Designing an antibody Fv against a Ner DNA-binding protein

The target is a Ner winged helix-turn-helix DNA-binding domain-containing protein from Pasteurellaceae, possibly just one domain of it: MNQQEIYQALKNKNLNASIIAEALGVSSQAVSNAIKQGKSSERIAKAIAIAIEQPLEKVFPHYAHKHQQRVFRKKQVRELQSQFSQM

Starting design, with each chain numbered sequentially: VH: EVQLVESGPGLVKPSETLSLTCTVSRFDDEFSIWTWIRQPPGKGLEWIGGILYFGIPFYSSWAKSRVTISVDTSKNQFSLKLSSVTAADTAVYYCARRGYIETTAGWGFDLWGQGTLVTVSS VL: DIQMTQSPSSLSASVGDRVTITCQSIKSVSSSFLGWYQQKPGKAPKLLIYEASNLQSGVPSRFSGSGSGTDFTLTISSLQPEDFATYYCAGKDSNTFPWTFGQGTKVEIK

Backbone model:
Amino acid sequence: MNQQEIYQALKNKNLNASIIAEALGVSSQAVSNAIKQGKSSERIAKAIAIAIEQPLEKVFPHYAHKHQQRVFRKKQVRELQSQFSQM
Amino acid sequence: EVQLVESGPGLVKPSETLSLTCTVSRFDDEFSIWTWIRQPPGKGLEWIGGILYFGIPFYSSWAKSRVTISVDTSKNQFSLKLSSVTAADTAVYYCARRGYIETTAGWGFDLWGQGTLVTVSS
Amino acid sequence: DIQMTQSPSSLSASVGDRVTITCQSIKSVSSSFLGWYQQKPGKAPKLLIYEASNLQSGVPSRFSGSGSGTDFTLTISSLQPEDFATYYCAGKDSNTFPWTFGQGTKVEIK
């Protein structure tokens, strides 16, 4: 997504960069930079993606590889936990 | 495995504030949405709102004037306050975890507390 | 906010029957947010299907979900004694946060 799309999606959720910054304990500039550059902070990028309810890789393409690895790992852990509960 | 338990008074007088707490065994995912859902006796489920671990709340349209949802990470708790209650607020109140796209249940409500009945009566 | 309407409101069926429950909205619902939940009396709801068609871990394969847009379906291919419960769909508009549950479908033993 481009910057305008991200800011509009935040606005649709009654959010803005200042609200995200306060919630995460970071500066508003750090949030703006994460939106502009798409790679300055994974934690901020993920928080934005979750808040607007979009996949991290769609909002910030830079993280596409790490997102796929994380989803795969979560599925593996859940499958193992399910197997243990059947003991 | 994460567990959720609702607690609070089972009886609330009309016009007062309903106050509930959900105790979570651990907040093991800072991006899950910690949610309140209610069910009036004999009726369907109604989404009230939720909150992110780092304190961003979300509300249903009817709730935003009467409801406050908050989180206390040091106590492993999130809470519901519903002001100016009437008999229509009598319900079983559930806390639940909503996932997000990276979780194995997607955006689903994959964990629920057992529920607590709150009766609004004189 | 969206409105979710389930059909039927209740049904009676025998063990072994194929059961179909529908969930319909006026506005389009993203399949990503569409889920199906089972609730037994005195118990919390349980997630069965997420993202319209994905089976939740630990849920029997006789449950399946399908549909997109405004029409979604939960199917139980061969009803078992433990499947007598009330079923709810839940969804939302992708542009807002409020979730809506359908009014529920009670599945009773015939």

All structures and binding outcomes here are predicted, not measured.

Problem. Are heavy F54→I, light F33→W and light F97→V together likely to harm binding?

Solution. No, they are likely neutral, and the starting design remains the current lead. Heavy I54 keeps the hydrophobic contacts with target A23 and L24, and light W33 still rests against target E53. The smaller light V97 retains target K13 but gives up A51 and E53, at no evident net cost.

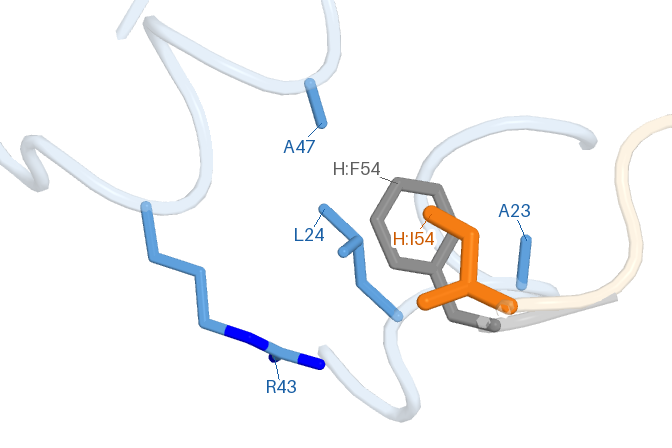
Heavy F54→I near target A23, L24, R43 and A47, with the old side chain gray, the new one orange and target residues blue. In every panel, a dashed line is a polar contact in that particular model; the text follows the consensus of the predictions, so the two can differ.

Problem. Classify the design with heavy E30→Y, light F33→N and light S94→Q as affinity-enhancing, affinity-reducing or neutral.

Solution. Affinity-reducing, by prediction, and it cannot be placed reliably on the target. Tyrosine cannot make the salt bridge from heavy E30 to target R43, and asparagine lacks the ring that light F33 lays against target E53. Either could matter; light S94 only grazes the target.

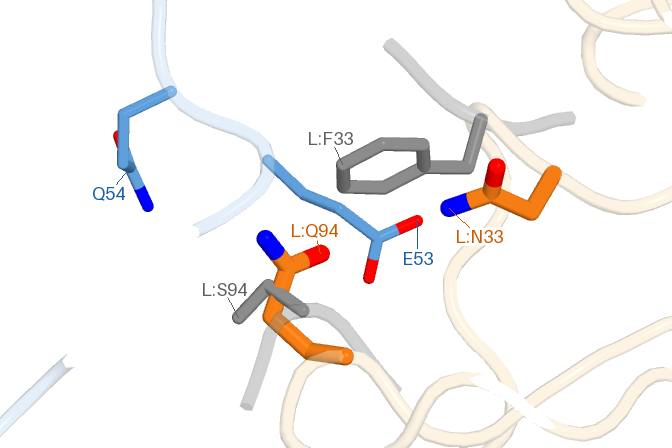
Light S94→Q and F33→N near target E53 and Q54.

Problem. What do heavy T104→M, heavy W107→L, light F33→R and light S94→E do to binding?

Solution. Nothing notable; predicted binding holds steady, though the binder shifts. Heavy 104 leaves target K74, light 33 leaves target E53, and heavy 107 trades target E53 for R78. Light 94 stays peripheral. Heavy E102 loses its salt bridge to target K46, so several starting contacts appear dispensable.

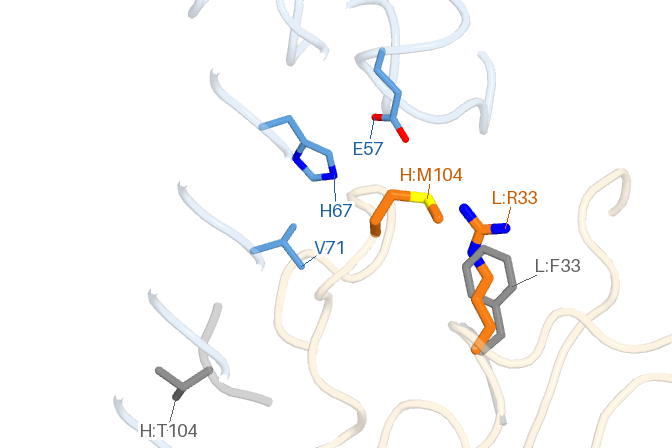
Heavy T104→M and light F33→R, with target E57, H67 and V71 and the old binder overlaid on the new pose.

Problem. Are heavy I101→K, light T96→S and light F97→M bad news for binding?

Solution. No, the prediction is neither good nor bad. Heavy 101 keeps target P55 but loses H67, and light 97 keeps only target K13. Light 96 still hydrogen-bonds to that lysine through its backbone, which serine supplies as well as threonine.

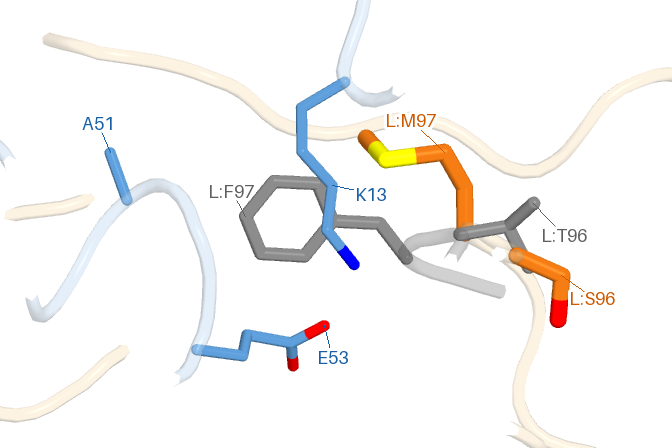
Light F97→M and T96→S near target K13, A51 and E53.

Problem. Do heavy F31→L, heavy T104→V, heavy W107→F and light N95→D reduce affinity?

Solution. Yes, they are predicted to reduce it, and no dependable complex emerges. Heavy F31 lies against target K46, A47 and I50, which leucine may cover less well. The contacts of heavy 104 and 107 with target K74 and E53 have already proved expendable, and light N95 is marginal, but no single mutation can be blamed.

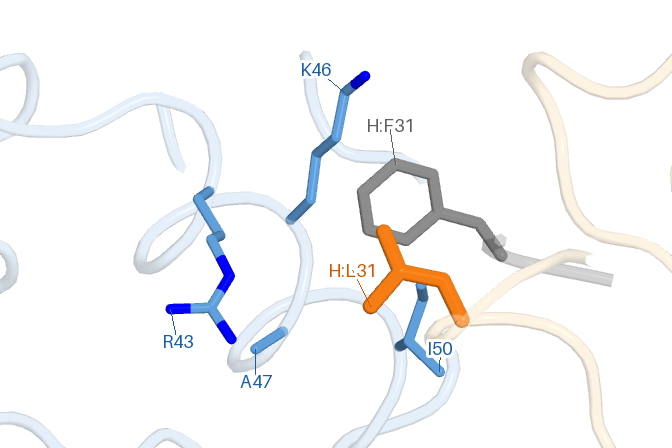
Heavy F31→L near target R43, K46, A47 and I50.

Problem. Comment on whether heavy F31→Y, heavy E102→D, heavy A105→P and light T96→S favour or disfavour binding.

Solution. They strongly favour predicted binding, and this design becomes the current lead. Heavy Y31 retains only target K46, heavy D102 drops the salt bridges to target K46 and R70, and heavy 105 remains out of contact. Light S96 keeps its backbone bond.

The binder settles differently, losing the link from heavy E30 to target R43. Heavy I33 now meets target I50, heavy L52 meets target A51, and light F97 reaches target L15. Burying these nonpolar groups plausibly explains the gain, though no one mutation can take the credit.

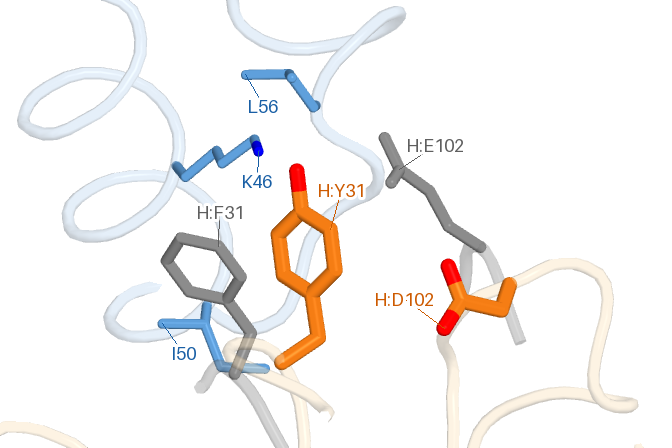
Heavy E102→D and F31→Y, with target K46, I50 and L56 and the old binder overlaid on the new pose.

Problem. Are heavy L52→G, heavy R98→Y, heavy Y100→L and light F97→Y likely to harm binding?

Solution. Yes, they are likely harmful. Heavy 52 loses target A51, heavy 100 loses target I50, and heavy 98 swaps its salt bridge with target E53 for a hydrogen bond. Heavy F54 also leaves target A23 and L24. New contacts, including a hydrogen bond from light Y97 to the backbone of target A51, apparently cannot compensate.

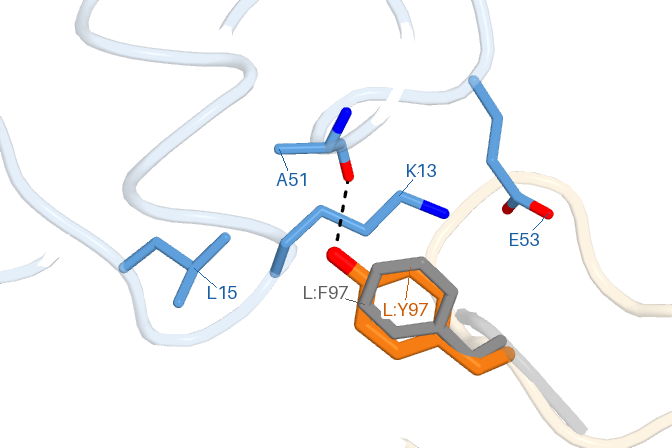
Light F97→Y near target K13, L15, A51 and E53, with the old binder overlaid on the new pose.

Problem. Classify the design with heavy Y53→W, heavy Y100→D and light S96→A as affinity-enhancing, affinity-reducing or neutral.

Solution. Neutral, as modelled, so the current lead stands. The binder moves, taking heavy 53 from target I50 to L24 and R43. Heavy 100 gives up target I50, P55 and L56 for a salt bridge with K74, which may offset the loss. Light A96 keeps the backbone bond.

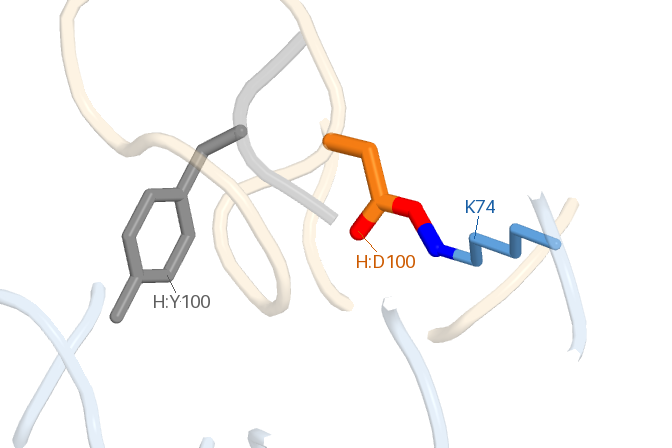
Heavy Y100→D and target K74, with the old binder overlaid on the new pose.

Problem. What do heavy F54→R, heavy R98→G, heavy Y100→F and light S96→G do to binding?

Solution. They greatly weaken predicted binding, leaving the placement uncertain. Heavy F54 sits among target I20, A23, L24, A47 and I50, a nonpolar patch ill suited to charged arginine. Glycine at heavy 98 also removes the salt bridge partner of target E53. Both are plausible causes.

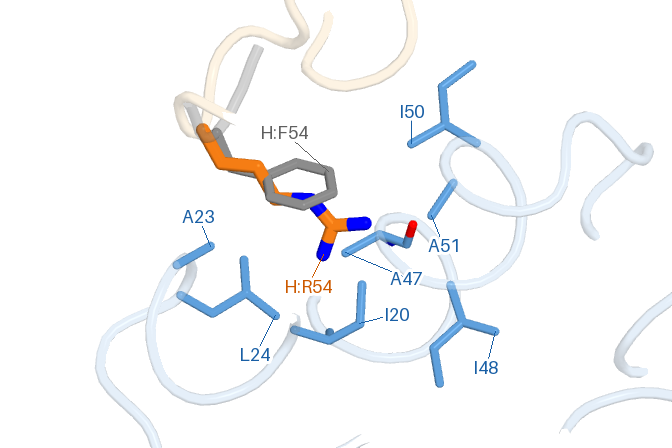
Heavy F54→R among target I20, A23, L24, A47 and I50, with the variant overlaid on the earlier pose.

Problem. Are heavy Y53→Q, heavy Y100→V and light S96→I bad news for binding?

Solution. Yes, the prediction is very bad news. Both tyrosines touch target I50, and neither replacement holds any lasting contact. Light I96 loses the backbone bond to target K13, and the binder slides, pulling heavy L52 off target A51. Losing both rings may undermine the hydrophobic centre.

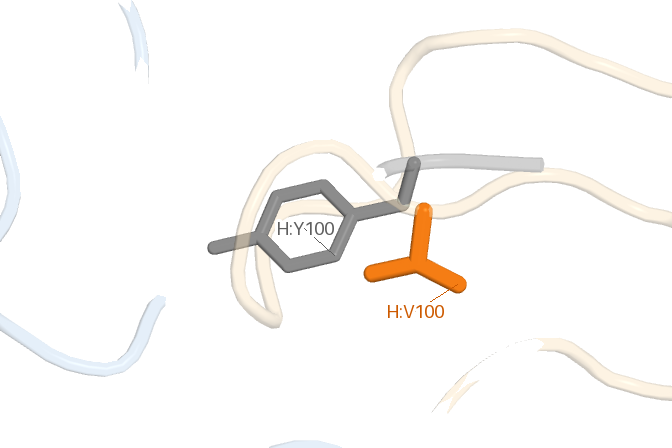
Heavy Y100→V, with the old binder overlaid on the new pose.

Problem. Do heavy D28→S, heavy T104→S and light S94→P reduce affinity?

Solution. No, they raise predicted affinity, and this design becomes the current lead. Neither heavy position engages the target consistently, before or after, and light 94 keeps its backbone hydrogen bond to target K13. The contacts do not explain the gain, though proline may stiffen its loop in a useful shape.

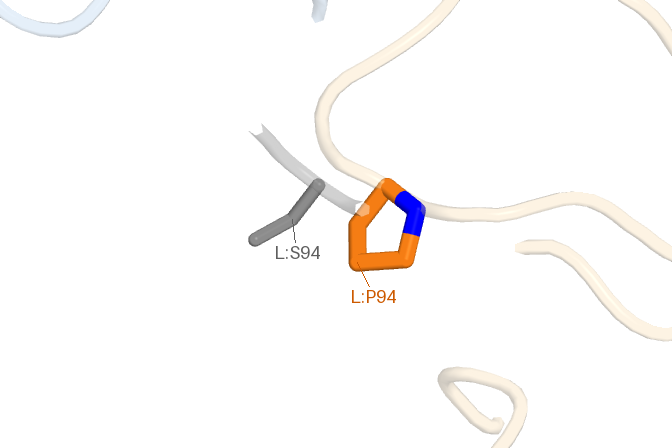
Close-up of light S94→P.

Problem. Comment on whether heavy F54→Y, heavy I101→S and light N95→R favour or disfavour binding.

Solution. They strongly disfavour predicted binding. Heavy Y54 loses target I20, perhaps because its hydroxyl suits the nonpolar patch poorly, and heavy Y53 leaves target I50. Heavy 101 and light 95 remain detached or marginal. New contacts from heavy D102 to target L56, E57 and R70 do not rescue the design.

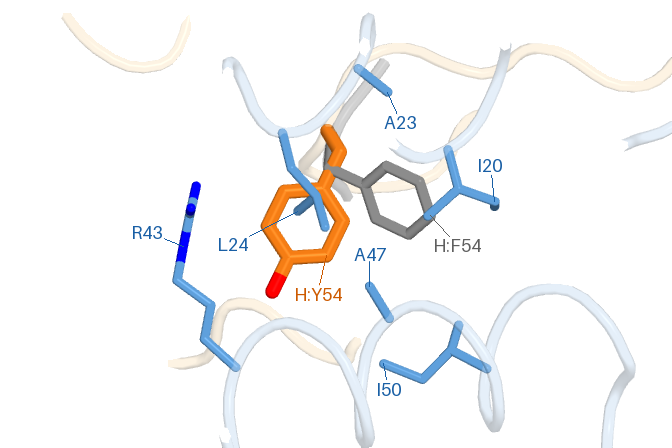
Heavy F54→Y near target I20, A23, L24 and A47.

Problem. Are heavy I56→G, light N95→F and light S96→A likely to harm binding?

Solution. Yes, they are likely very harmful, and no trustworthy complex appears. Heavy I56 covers target L15, I19 and A23, which glycine cannot do. That is the leading suspect, since light A96 was tolerated earlier and light N95 only brushes target N12 and K13.

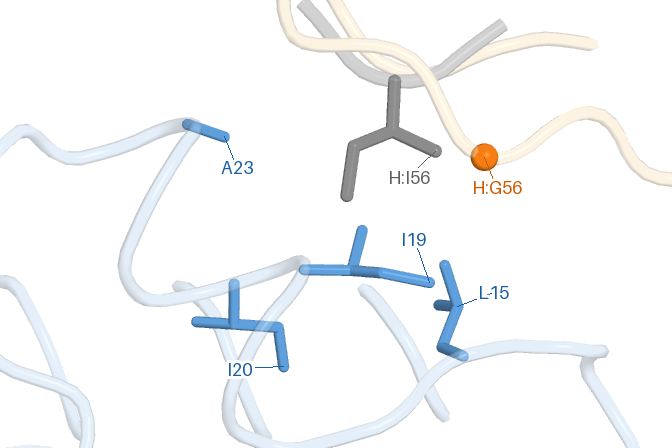
Heavy I56→G near target L15, I19, I20 and A23.

Problem. Classify the design with heavy S32→D, heavy F54→H and heavy R98→L as affinity-enhancing, affinity-reducing or neutral.

Solution. Sharply affinity-reducing, by prediction, with the binding geometry unresolved. Aspartate brings a charge near target I50, histidine makes the ring facing target I20 and L24 more polar, and leucine cannot pair with the charge of target E53. Any of these could contribute.

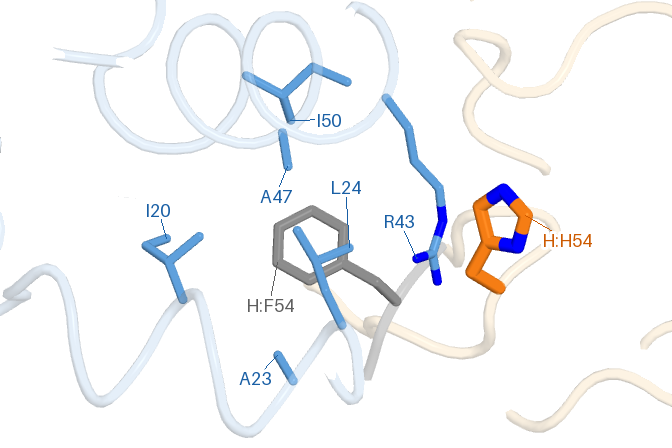
Heavy F54→H near target I20, A23, L24 and A47.

Problem. What do heavy Y31→F, heavy F54→R, light N95→S and light F97→M do to binding?

Solution. They greatly weaken predicted binding, and the binder finds no clear position. Heavy F31, by target K46, and light M97, by target K13, both appeared in earlier designs that docked. Suspicion therefore falls again on arginine in the nonpolar patch, this time with heavy R98 intact.

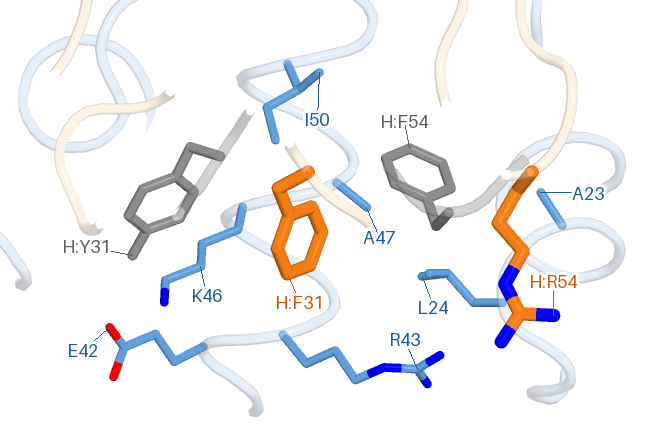
Heavy F54→R and Y31→F near target A23, L24, K46, A47 and I50.

Problem. Are heavy Y53→W, heavy Y100→W, heavy T103→E and light S96→K bad news for binding?

Solution. No, they are predicted to be neither good nor bad, so the current lead stands. Both tryptophans keep target I50 covered, suggesting room for larger rings. Heavy W53 adds target L24, R43 and A47, while heavy W100 trades a hydrogen bond to the backbone of target Q54 for contact with L56. Heavy 103 loses only glancing contacts, and light K96 keeps the backbone bond.

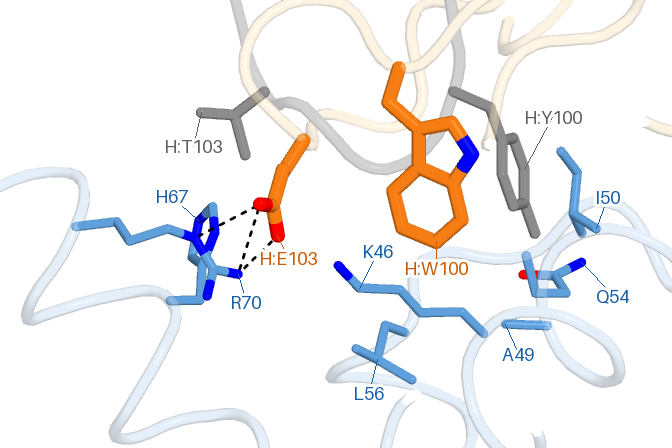
Heavy Y100→W and T103→E near target I50, Q54, L56 and H67.

Problem. Do heavy S32→F, heavy F54→Y and heavy Y100→S reduce affinity?

Solution. Yes, predicted affinity falls steeply, and no credible arrangement is found. Heavy Y54 again brings a hydroxyl to the nonpolar patch. Near target I50, heavy F32 may crowd the interface while heavy S100 removes a ring; these effects cannot be separated.

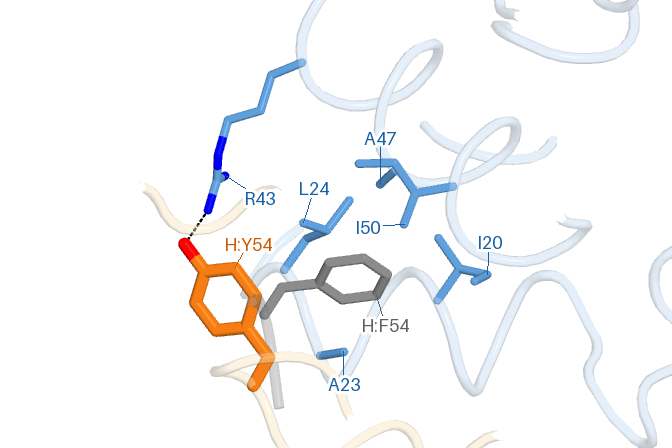
Heavy F54→Y near target I20, A23, L24, A47 and I50.

Problem. Comment on whether heavy P105→A, heavy W107→R and light P98→Q favour or disfavour binding.

Solution. They strongly disfavour predicted binding. Heavy R107 gains contact with target P55 and a salt bridge to E57, but the binder shifts: heavy L52, Y53 and F54 lose target A51, I50 and I20, respectively. None of the replaced residues holds the target directly, so they may instead support loop shape.

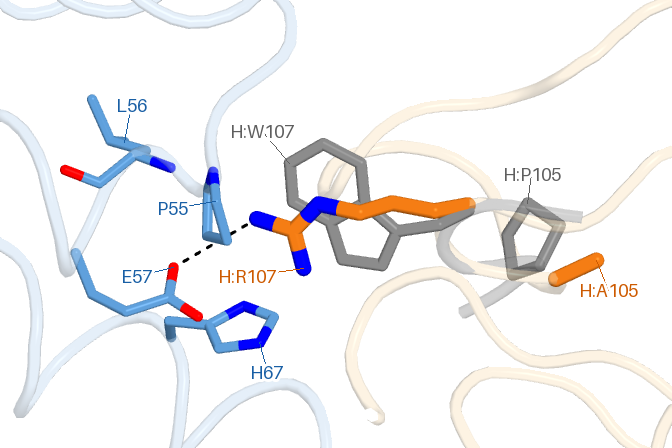
Heavy W107→R and P105→A near target P55, L56, E57 and H67, with the old binder overlaid on the new pose.

The best design carries heavy D28→S, F31→Y, E102→D, T104→S and A105→P, with light S94→P and T96→S. It is predicted to bind far better than the starting design, with a confidently modelled interface: VH: EVQLVESGPGLVKPSETLSLTCTVSRFSDEYSIWTWIRQPPGKGLEWIGGILYFGIPFYSSWAKSRVTISVDTSKNQFSLKLSSVTAADTAVYYCARRGYIDTSPGWGFDLWGQGTLVTVSS VL: DIQMTQSPSSLSASVGDRVTITCQSIKSVSSSFLGWYQQKPGKAPKLLIYEASNLQSGVPSRFSGSGSGTDFTLTISSLQPEDFATYYCAGKDPNSFPWTFGQGTKVEIK

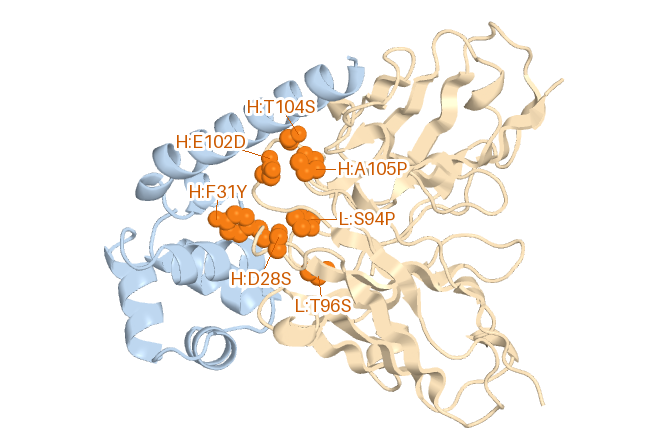
The final complex, with the target pale blue, the binder pale orange and mutated side chains as orange spheres.

The predictions favour broad hydrophobic cover of the target. Heavy F54 takes target I20, A23, L24 and A47, heavy I56 takes target L15, I19 and A23, and heavy L52 takes target A51. Heavy I33, Y53 and Y100 surround target I50. Tryptophan is tolerated at heavy 53 and 100, as is aspartate at heavy 100 when it reaches target K74.

Around this centre, they favour heavy R98 and light K92 as positive partners for target E53, with light F33 and F97 alongside. Heavy Y31 meets target K46, and heavy D102 pairs with target K74. Light 94 and 96 hold target K13 through their backbones, and light 96 accepts several side chains.

Since mutations always come in groups, the cautions are inferences. The predictions argue against polar or charged groups at heavy 54, glycine at heavy 52 or 56, removing the charge at heavy 98, and gaining a peripheral salt bridge at the expense of the hydrophobic centre.